# Shaping a nanobody against an HNH nuclease domain-containing protein

Let's begin with the surface our nanobody covers. The target, an HNH nuclease domain-containing protein, presents a helix on which isoleucines and a valine lie among glutamates and lysines, with loops alongside. The nanobody meets it with part of its framework and all three binding loops, CDR1, CDR2 and CDR3.

Here is the target: MKYAKPKRINQVSKKRQEDNEIYKVIRQEFLSKEYNQKCFIEQCNKQATTIEHTRGRVGYADDWARENGITLFLDVRFWKPCCLEHNLELERNPELSKQYQLSRIHGGKKE

And here is the starting nanobody: QVQLVESGGGLVQAGGSLRLSCAASGFTISNDPAHWYRQAPGKEREWVAAIGSSASNIHYADSVKGRFTISRDNAKNTVYLQMNSLKPEDTAVYYCNVLELTPDNYVYSYWGQGTQVTVSA

Every structure and binding outcome here is computed rather than measured. Residues are numbered sequentially along each chain, without an antibody numbering scheme. In each trial, a script makes one substitution in the best design so far, which we call the incumbent.

## Isoleucine 51 to glutamate

We start in CDR2, where Ile51 only grazes the target's Val25. The prediction for glutamate here: probably a neutral change, so we keep isoleucine. Glu51 grazes the same valine, which suggests that this side chain contributes little to the interface.

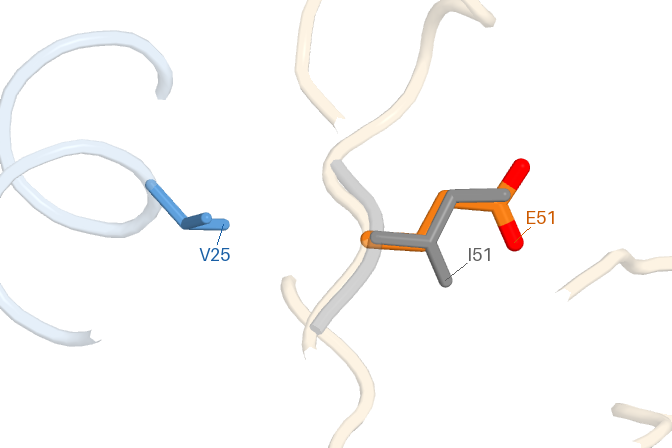
Isoleucine 51 to glutamate, with the old side chain in gray, the new one in orange and the target's Val25 in blue. These views use one predicted model apiece and draw its polar contacts as dashes; a bond that most other predictions lack is treated as absent in the text.

## Tyrosine 110 to phenylalanine

Tyr110, in CDR3, has no lasting contact with the target. Modelling places the phenylalanine variant level with the incumbent, which stays. Phe110 finds no steady partner either, so the missing hydroxyl probably has no interface role.

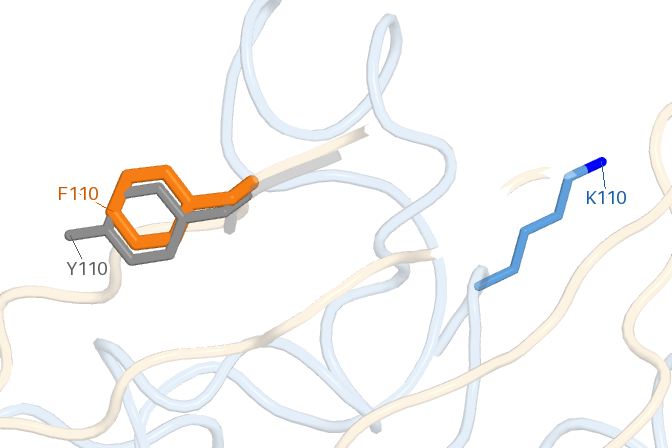
Tyrosine 110 to phenylalanine, shown with the target's Lys110.

## Leucine 99 to serine

Leu99, in CDR3, rests against the target's Ile26. Putting serine here should make predicted binding no different, and leucine remains. The short Ser99 loses that contact, so leucine's packing seems to bring little net benefit.

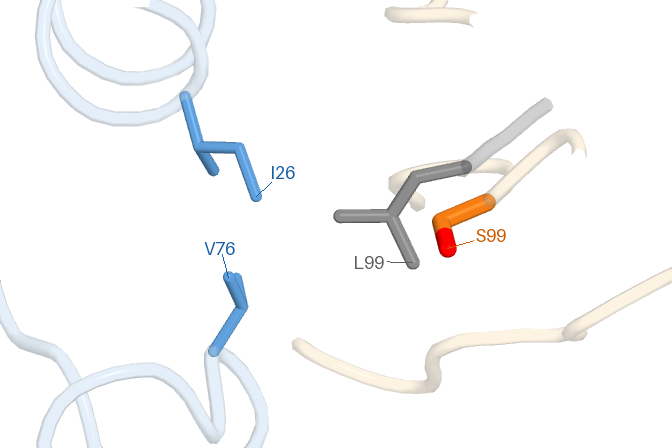
Leucine 99 to serine, with the target's Ile26 and Val76.

## Serine 109 to phenylalanine

Ser109, also in CDR3, just brushes the target's Trp64. When phenylalanine replaces it, binding is expected to strengthen, and this variant becomes the incumbent. Phe109 lies against the target's Trp64, Asn68 and Ile70. Its large ring probably buries nonpolar surface that serine is too small to cover.

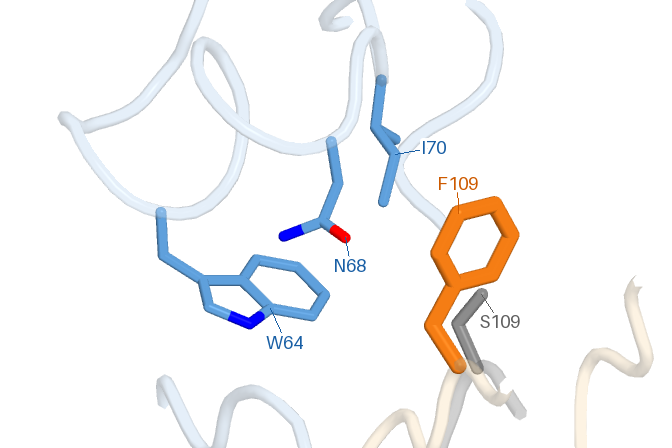
Serine 109 to phenylalanine, with the target's Trp64, Asn68 and Ile70.

## Asparagine 57 to aspartate

In CDR2, Asn57 sits against the target's Val25 and Gln28, hydrogen bonding to the Val25 backbone and to Glu29. The aspartate variant's affinity is estimated to be lower than the incumbent's, so we keep asparagine. Asp57 preserves the packing but loses both hydrogen bonds and puts a negative charge near Glu29. Repulsion and the missing donor probably outweigh a new bond from the binder's Asn105 to the target's Arg77 backbone.

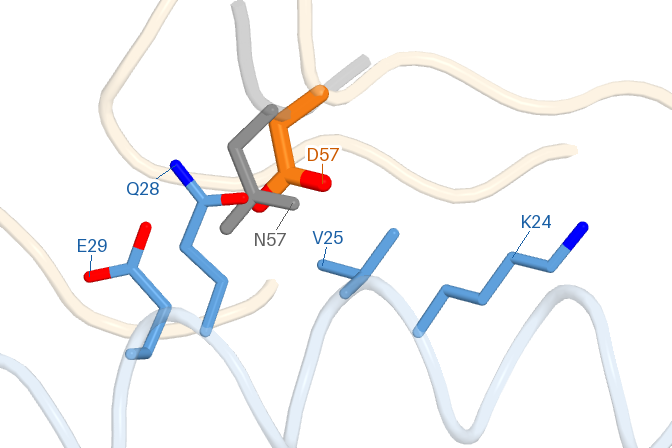
Asparagine 57 to aspartate, with the target's Lys24, Val25, Gln28 and Glu29.

## Phenylalanine 109 to glutamine

We return to Phe109 in CDR3, whose ring covers the target's Trp64, Asn68 and Ile70. The prediction for glutamine: probably a worse binder, so phenylalanine stays. Gln109 only skims Trp64 and Ile70. Like serine, it is polar and seems poorly suited to covering this largely hydrophobic patch.

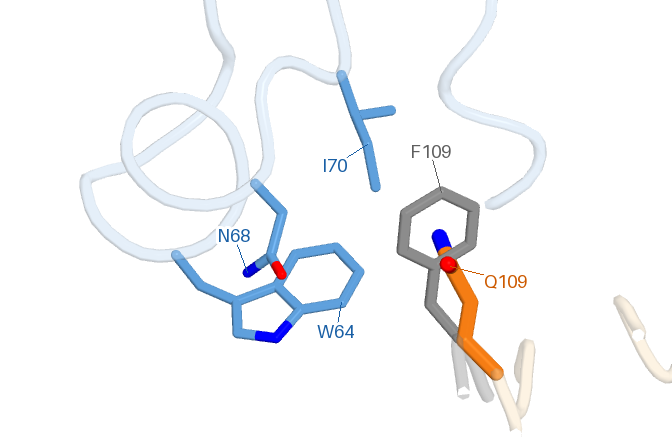
Phenylalanine 109 to glutamine, with the target's Trp64, Asn68 and Ile70.

## Valine 107 to threonine

Val107, in CDR3, leans on the target's Val76 and Arg77. The calculation puts threonine on a par with the incumbent, and valine remains. The similarly shaped Thr107 keeps only the Val76 contact, while the binder's Thr102 gains a backbone hydrogen bond to the target's Tyr35. These changes may offset each other.

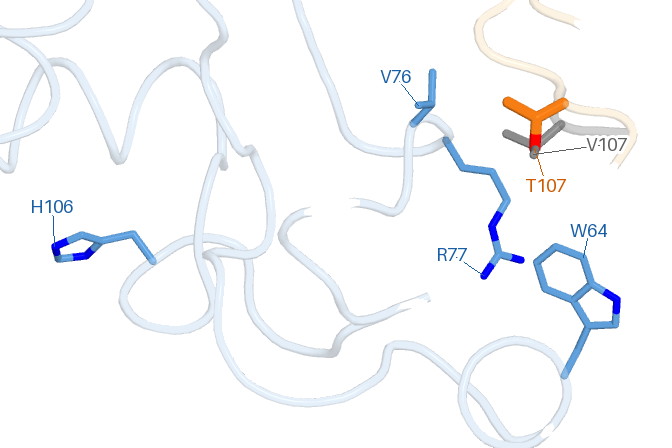
Valine 107 to threonine, with the target's Trp64, Val76, Arg77 and His106.

## Tyrosine 106 to phenylalanine

Next door, the binder's Tyr106 lies against the target's His106. Introducing phenylalanine should leave modelled binding about the same, so the incumbent stands. Phe106 maintains the contact, suggesting that the hydroxyl is dispensable.

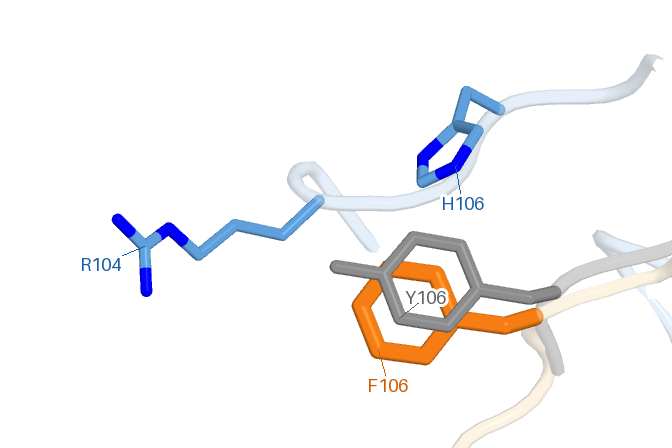
Tyrosine 106 to phenylalanine, with the target's Arg104 and His106.

## Tyrosine 110 to arginine

Tyr110 in CDR3 still has no steady partner on the target. With arginine in its place, binding is expected to persist unchanged, and we keep tyrosine. Arg110 also makes no lasting contact, which may be why even a new charge matters so little.

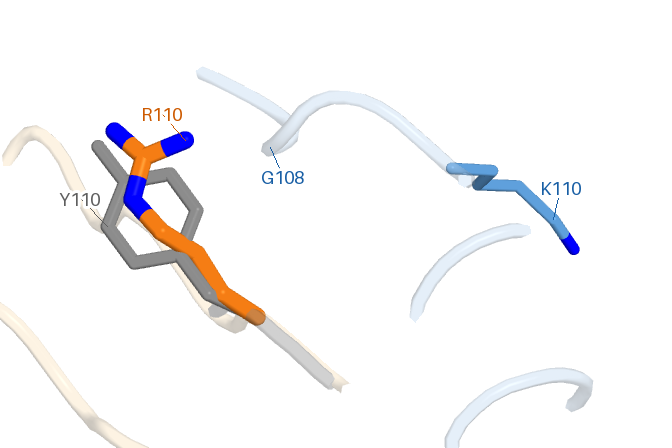
Tyrosine 110 to arginine, with the target's Gly108 and Lys110.

## Tyrosine 106 to methionine

This trial replaces the CDR3 ring that touches the target's His106 with a flexible chain. Estimated affinity is close to that of the incumbent, which stays. Met106 has no steady contact, so the ring's packing appears optional too. Elsewhere, the binder's His35 gains contact with the target's Ile26, and its Phe109 loses contact with the target's Asn68.

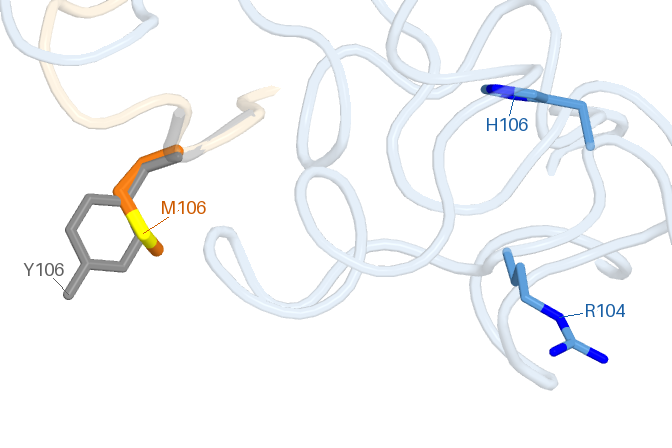
Tyrosine 106 to methionine, with the target's Arg104 and His106.

## Aspartate 104 to tyrosine

Asp104, in CDR3, scarcely reaches the target's Arg104. The computed verdict on tyrosine: probably neutral, so aspartate remains. Tyr104 settles on no target residue. Although aspartate and arginine carry opposite charges, their glancing encounter apparently adds little.

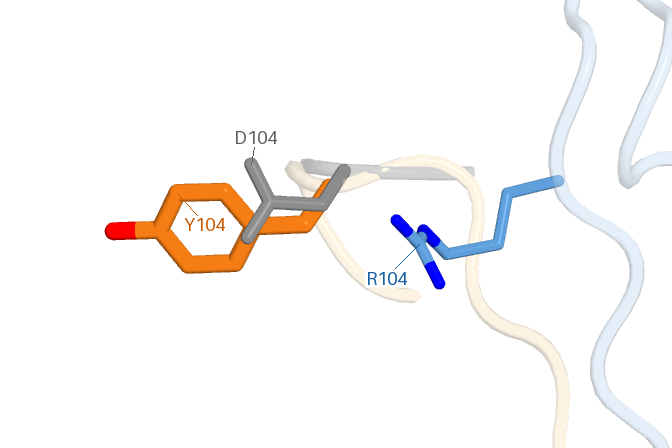
Aspartate 104 to tyrosine, with the target's Arg104.

## Serine 53 to tyrosine

Ser53, in CDR2, hydrogen bonds to the target's Glu29 through both its backbone and its side chain. Modelling ranks the tyrosine variant below the incumbent, and we keep serine. Tyr53 retains only the backbone bond. It has a hydroxyl too, but the ring probably carries that group too far out to meet the carboxylate.

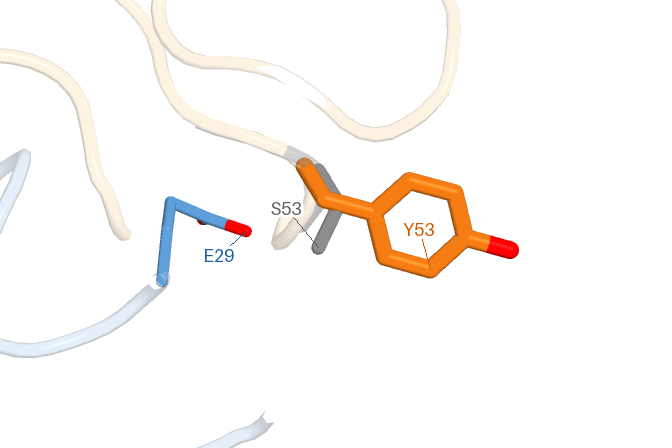
Serine 53 to tyrosine, with the target's Glu29.

## Asparagine 31 to histidine

Over in CDR1, the backbone of Asn31 hydrogen bonds to the target's Lys33. Histidine should make no difference to predicted binding, and asparagine stays. His31 keeps the bond, plausibly because it does not depend on the side chain. Meanwhile, the binder's His35 shifts its packing from the target's Ile22 to Ile26.

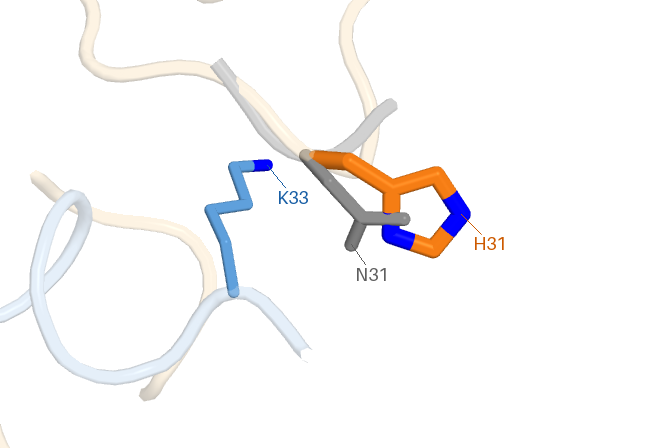
Asparagine 31 to histidine, with the target's Lys33.

## Serine 53 to tryptophan

Back in CDR2, Ser53 holds the target's Glu29 by backbone and hydroxyl. When tryptophan takes its place, binding is expected to weaken, so the incumbent stands. Trp53, like tyrosine, keeps just the backbone bond, again pointing to the value of a small, well-placed donor. The binder's Phe109 also loses touch with the target's Asn68.

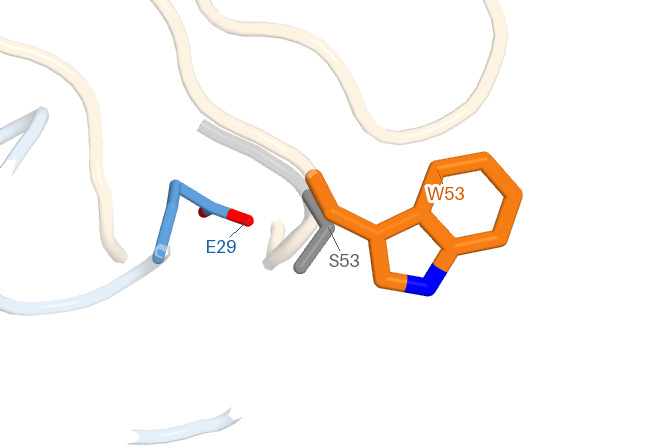
Serine 53 to tryptophan, with the target's Glu29.

## Proline 33 to isoleucine

Pro33, in CDR1, sits against Ile26 and Glu29 on the target's helix. The isoleucine variant's affinity is estimated to be higher, making it our new incumbent. Ile33 touches the same residues, so its contacts alone don't explain the gain. It may fill the space better or let the loops settle differently. Elsewhere, the binder's Leu101 gains packing against the target's Phe30, while its His35 leaves the target's Ile22 and its Asn57 loses the hydrogen bond to Glu29.

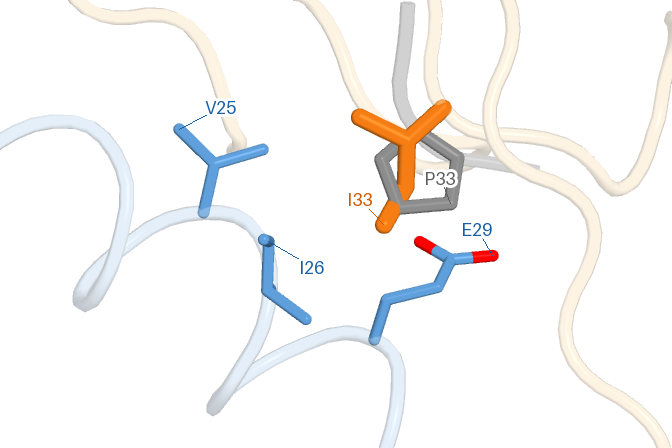
Proline 33 to isoleucine, with the target's Val25, Ile26 and Glu29.

## Glycine 52 to arginine

Gly52, in CDR2, lightly touches the target's Val25 and Glu29. The prediction for arginine: probably a far worse binder, so glycine stays. The variant cannot be placed reliably on the target, leaving us no contacts to interpret. Arginine may be too bulky here, or the loop may need a backbone shape that favors glycine.

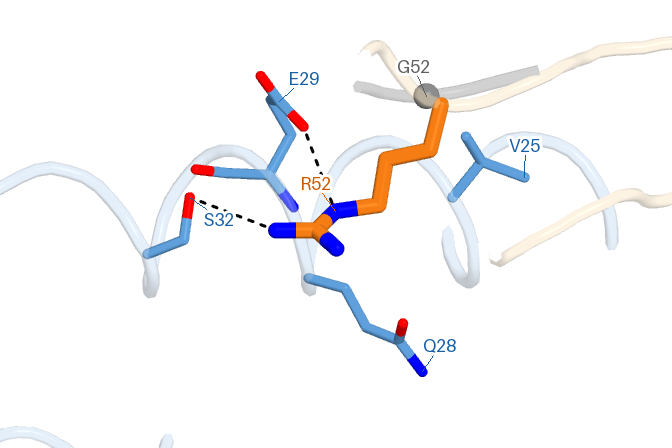
Glycine 52 to arginine, with the target's Val25, Gln28, Glu29 and Ser32.

## Serine 53 to tyrosine, revisited

With Ile33 now in the binder, Ser53 still makes both hydrogen bonds to the target's Glu29. The calculation again places tyrosine below the incumbent, and serine remains. Tyr53 loses the side-chain bond as before, the likely common cause. The binder's Asn57 regains its bond to Glu29, but its Ser56 loses one to the target's Gln28.

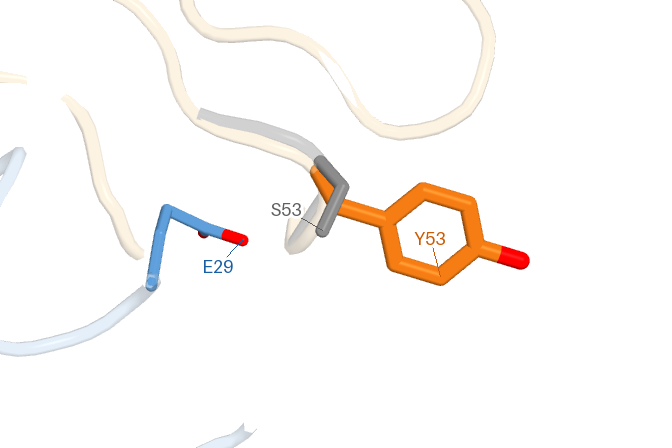
Serine 53 to tyrosine, shown with the target's Glu29.

## Leucine 99 to glutamine

Leu99, in CDR3, lies against the target's Ile26. Introducing glutamine should make predicted binding tighter, and we carry it forward. Gln99 still meets Ile26, while the target's Asn68 loses packing with the binder's Phe109 and a hydrogen bond with the binder's Trp111. These contacts don't explain the gain. Since serine is neutral here, perhaps polarity helps when combined with enough length to reach Ile26, though the two trials start from different incumbents.

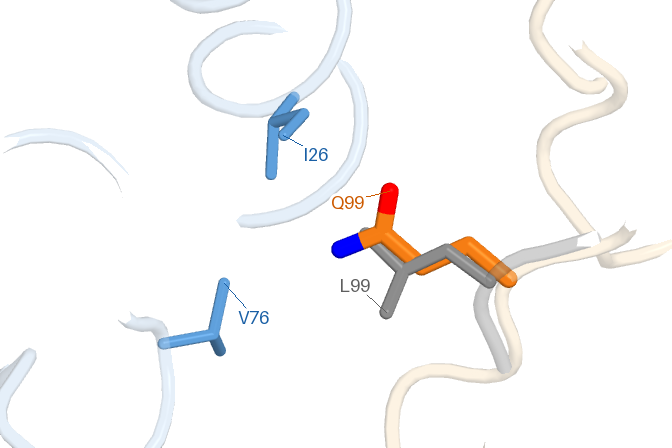
Leucine 99 to glutamine, with the target's Ile26 and Val76.

## The resulting design

The best design overall combines serine 109 to phenylalanine, proline 33 to isoleucine and leucine 99 to glutamine. It is predicted to be a far better binder than the starting nanobody, and its interface is modelled with confidence.

Here is its sequence: QVQLVESGGGLVQAGGSLRLSCAASGFTISNDIAHWYRQAPGKEREWVAAIGSSASNIHYADSVKGRFTISRDNAKNTVYLQMNSLKPEDTAVYYCNVQELTPDNYVYFYWGQGTQVTVSA

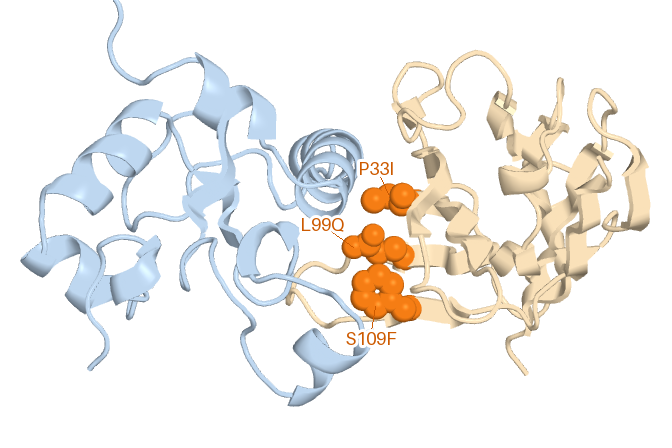
The whole final complex, with the target in pale blue, the binder in pale orange and the side chains that differ from the start as orange spheres.

## What this target wants from a binder

Along the target's helix, the predictions favor covering nonpolar surface while offering hydrogen bonds to the polar residues around it. The binder's Trp47, Ala50 and Ile33 cover the target's Ile22, Val25 and Ile26, respectively, and glutamine is preferred to leucine at binder position 99. The binder's Ser53 supplies a small donor to the target's Glu29, and its Asn57 a neutral amide to the Val25 backbone.

Beside the helix, they favor a large hydrophobic side chain, here phenylalanine, at binder position 109, against the target's Trp64 and Ile70. The binder's Leu101 and His59 also make interface contacts, and its Glu46 forms a salt bridge with the target's Lys14, but like Trp47 and Ala50 these remain untested. Binder positions 31, 51, 104, 106, 107 and 110 tolerate the substitutions tried without benefiting.

The predictions advise against an acid at binder position 57 near the target's Glu29, bulky rings at 53, arginine in place of Gly52, and polar side chains such as serine or glutamine at 109.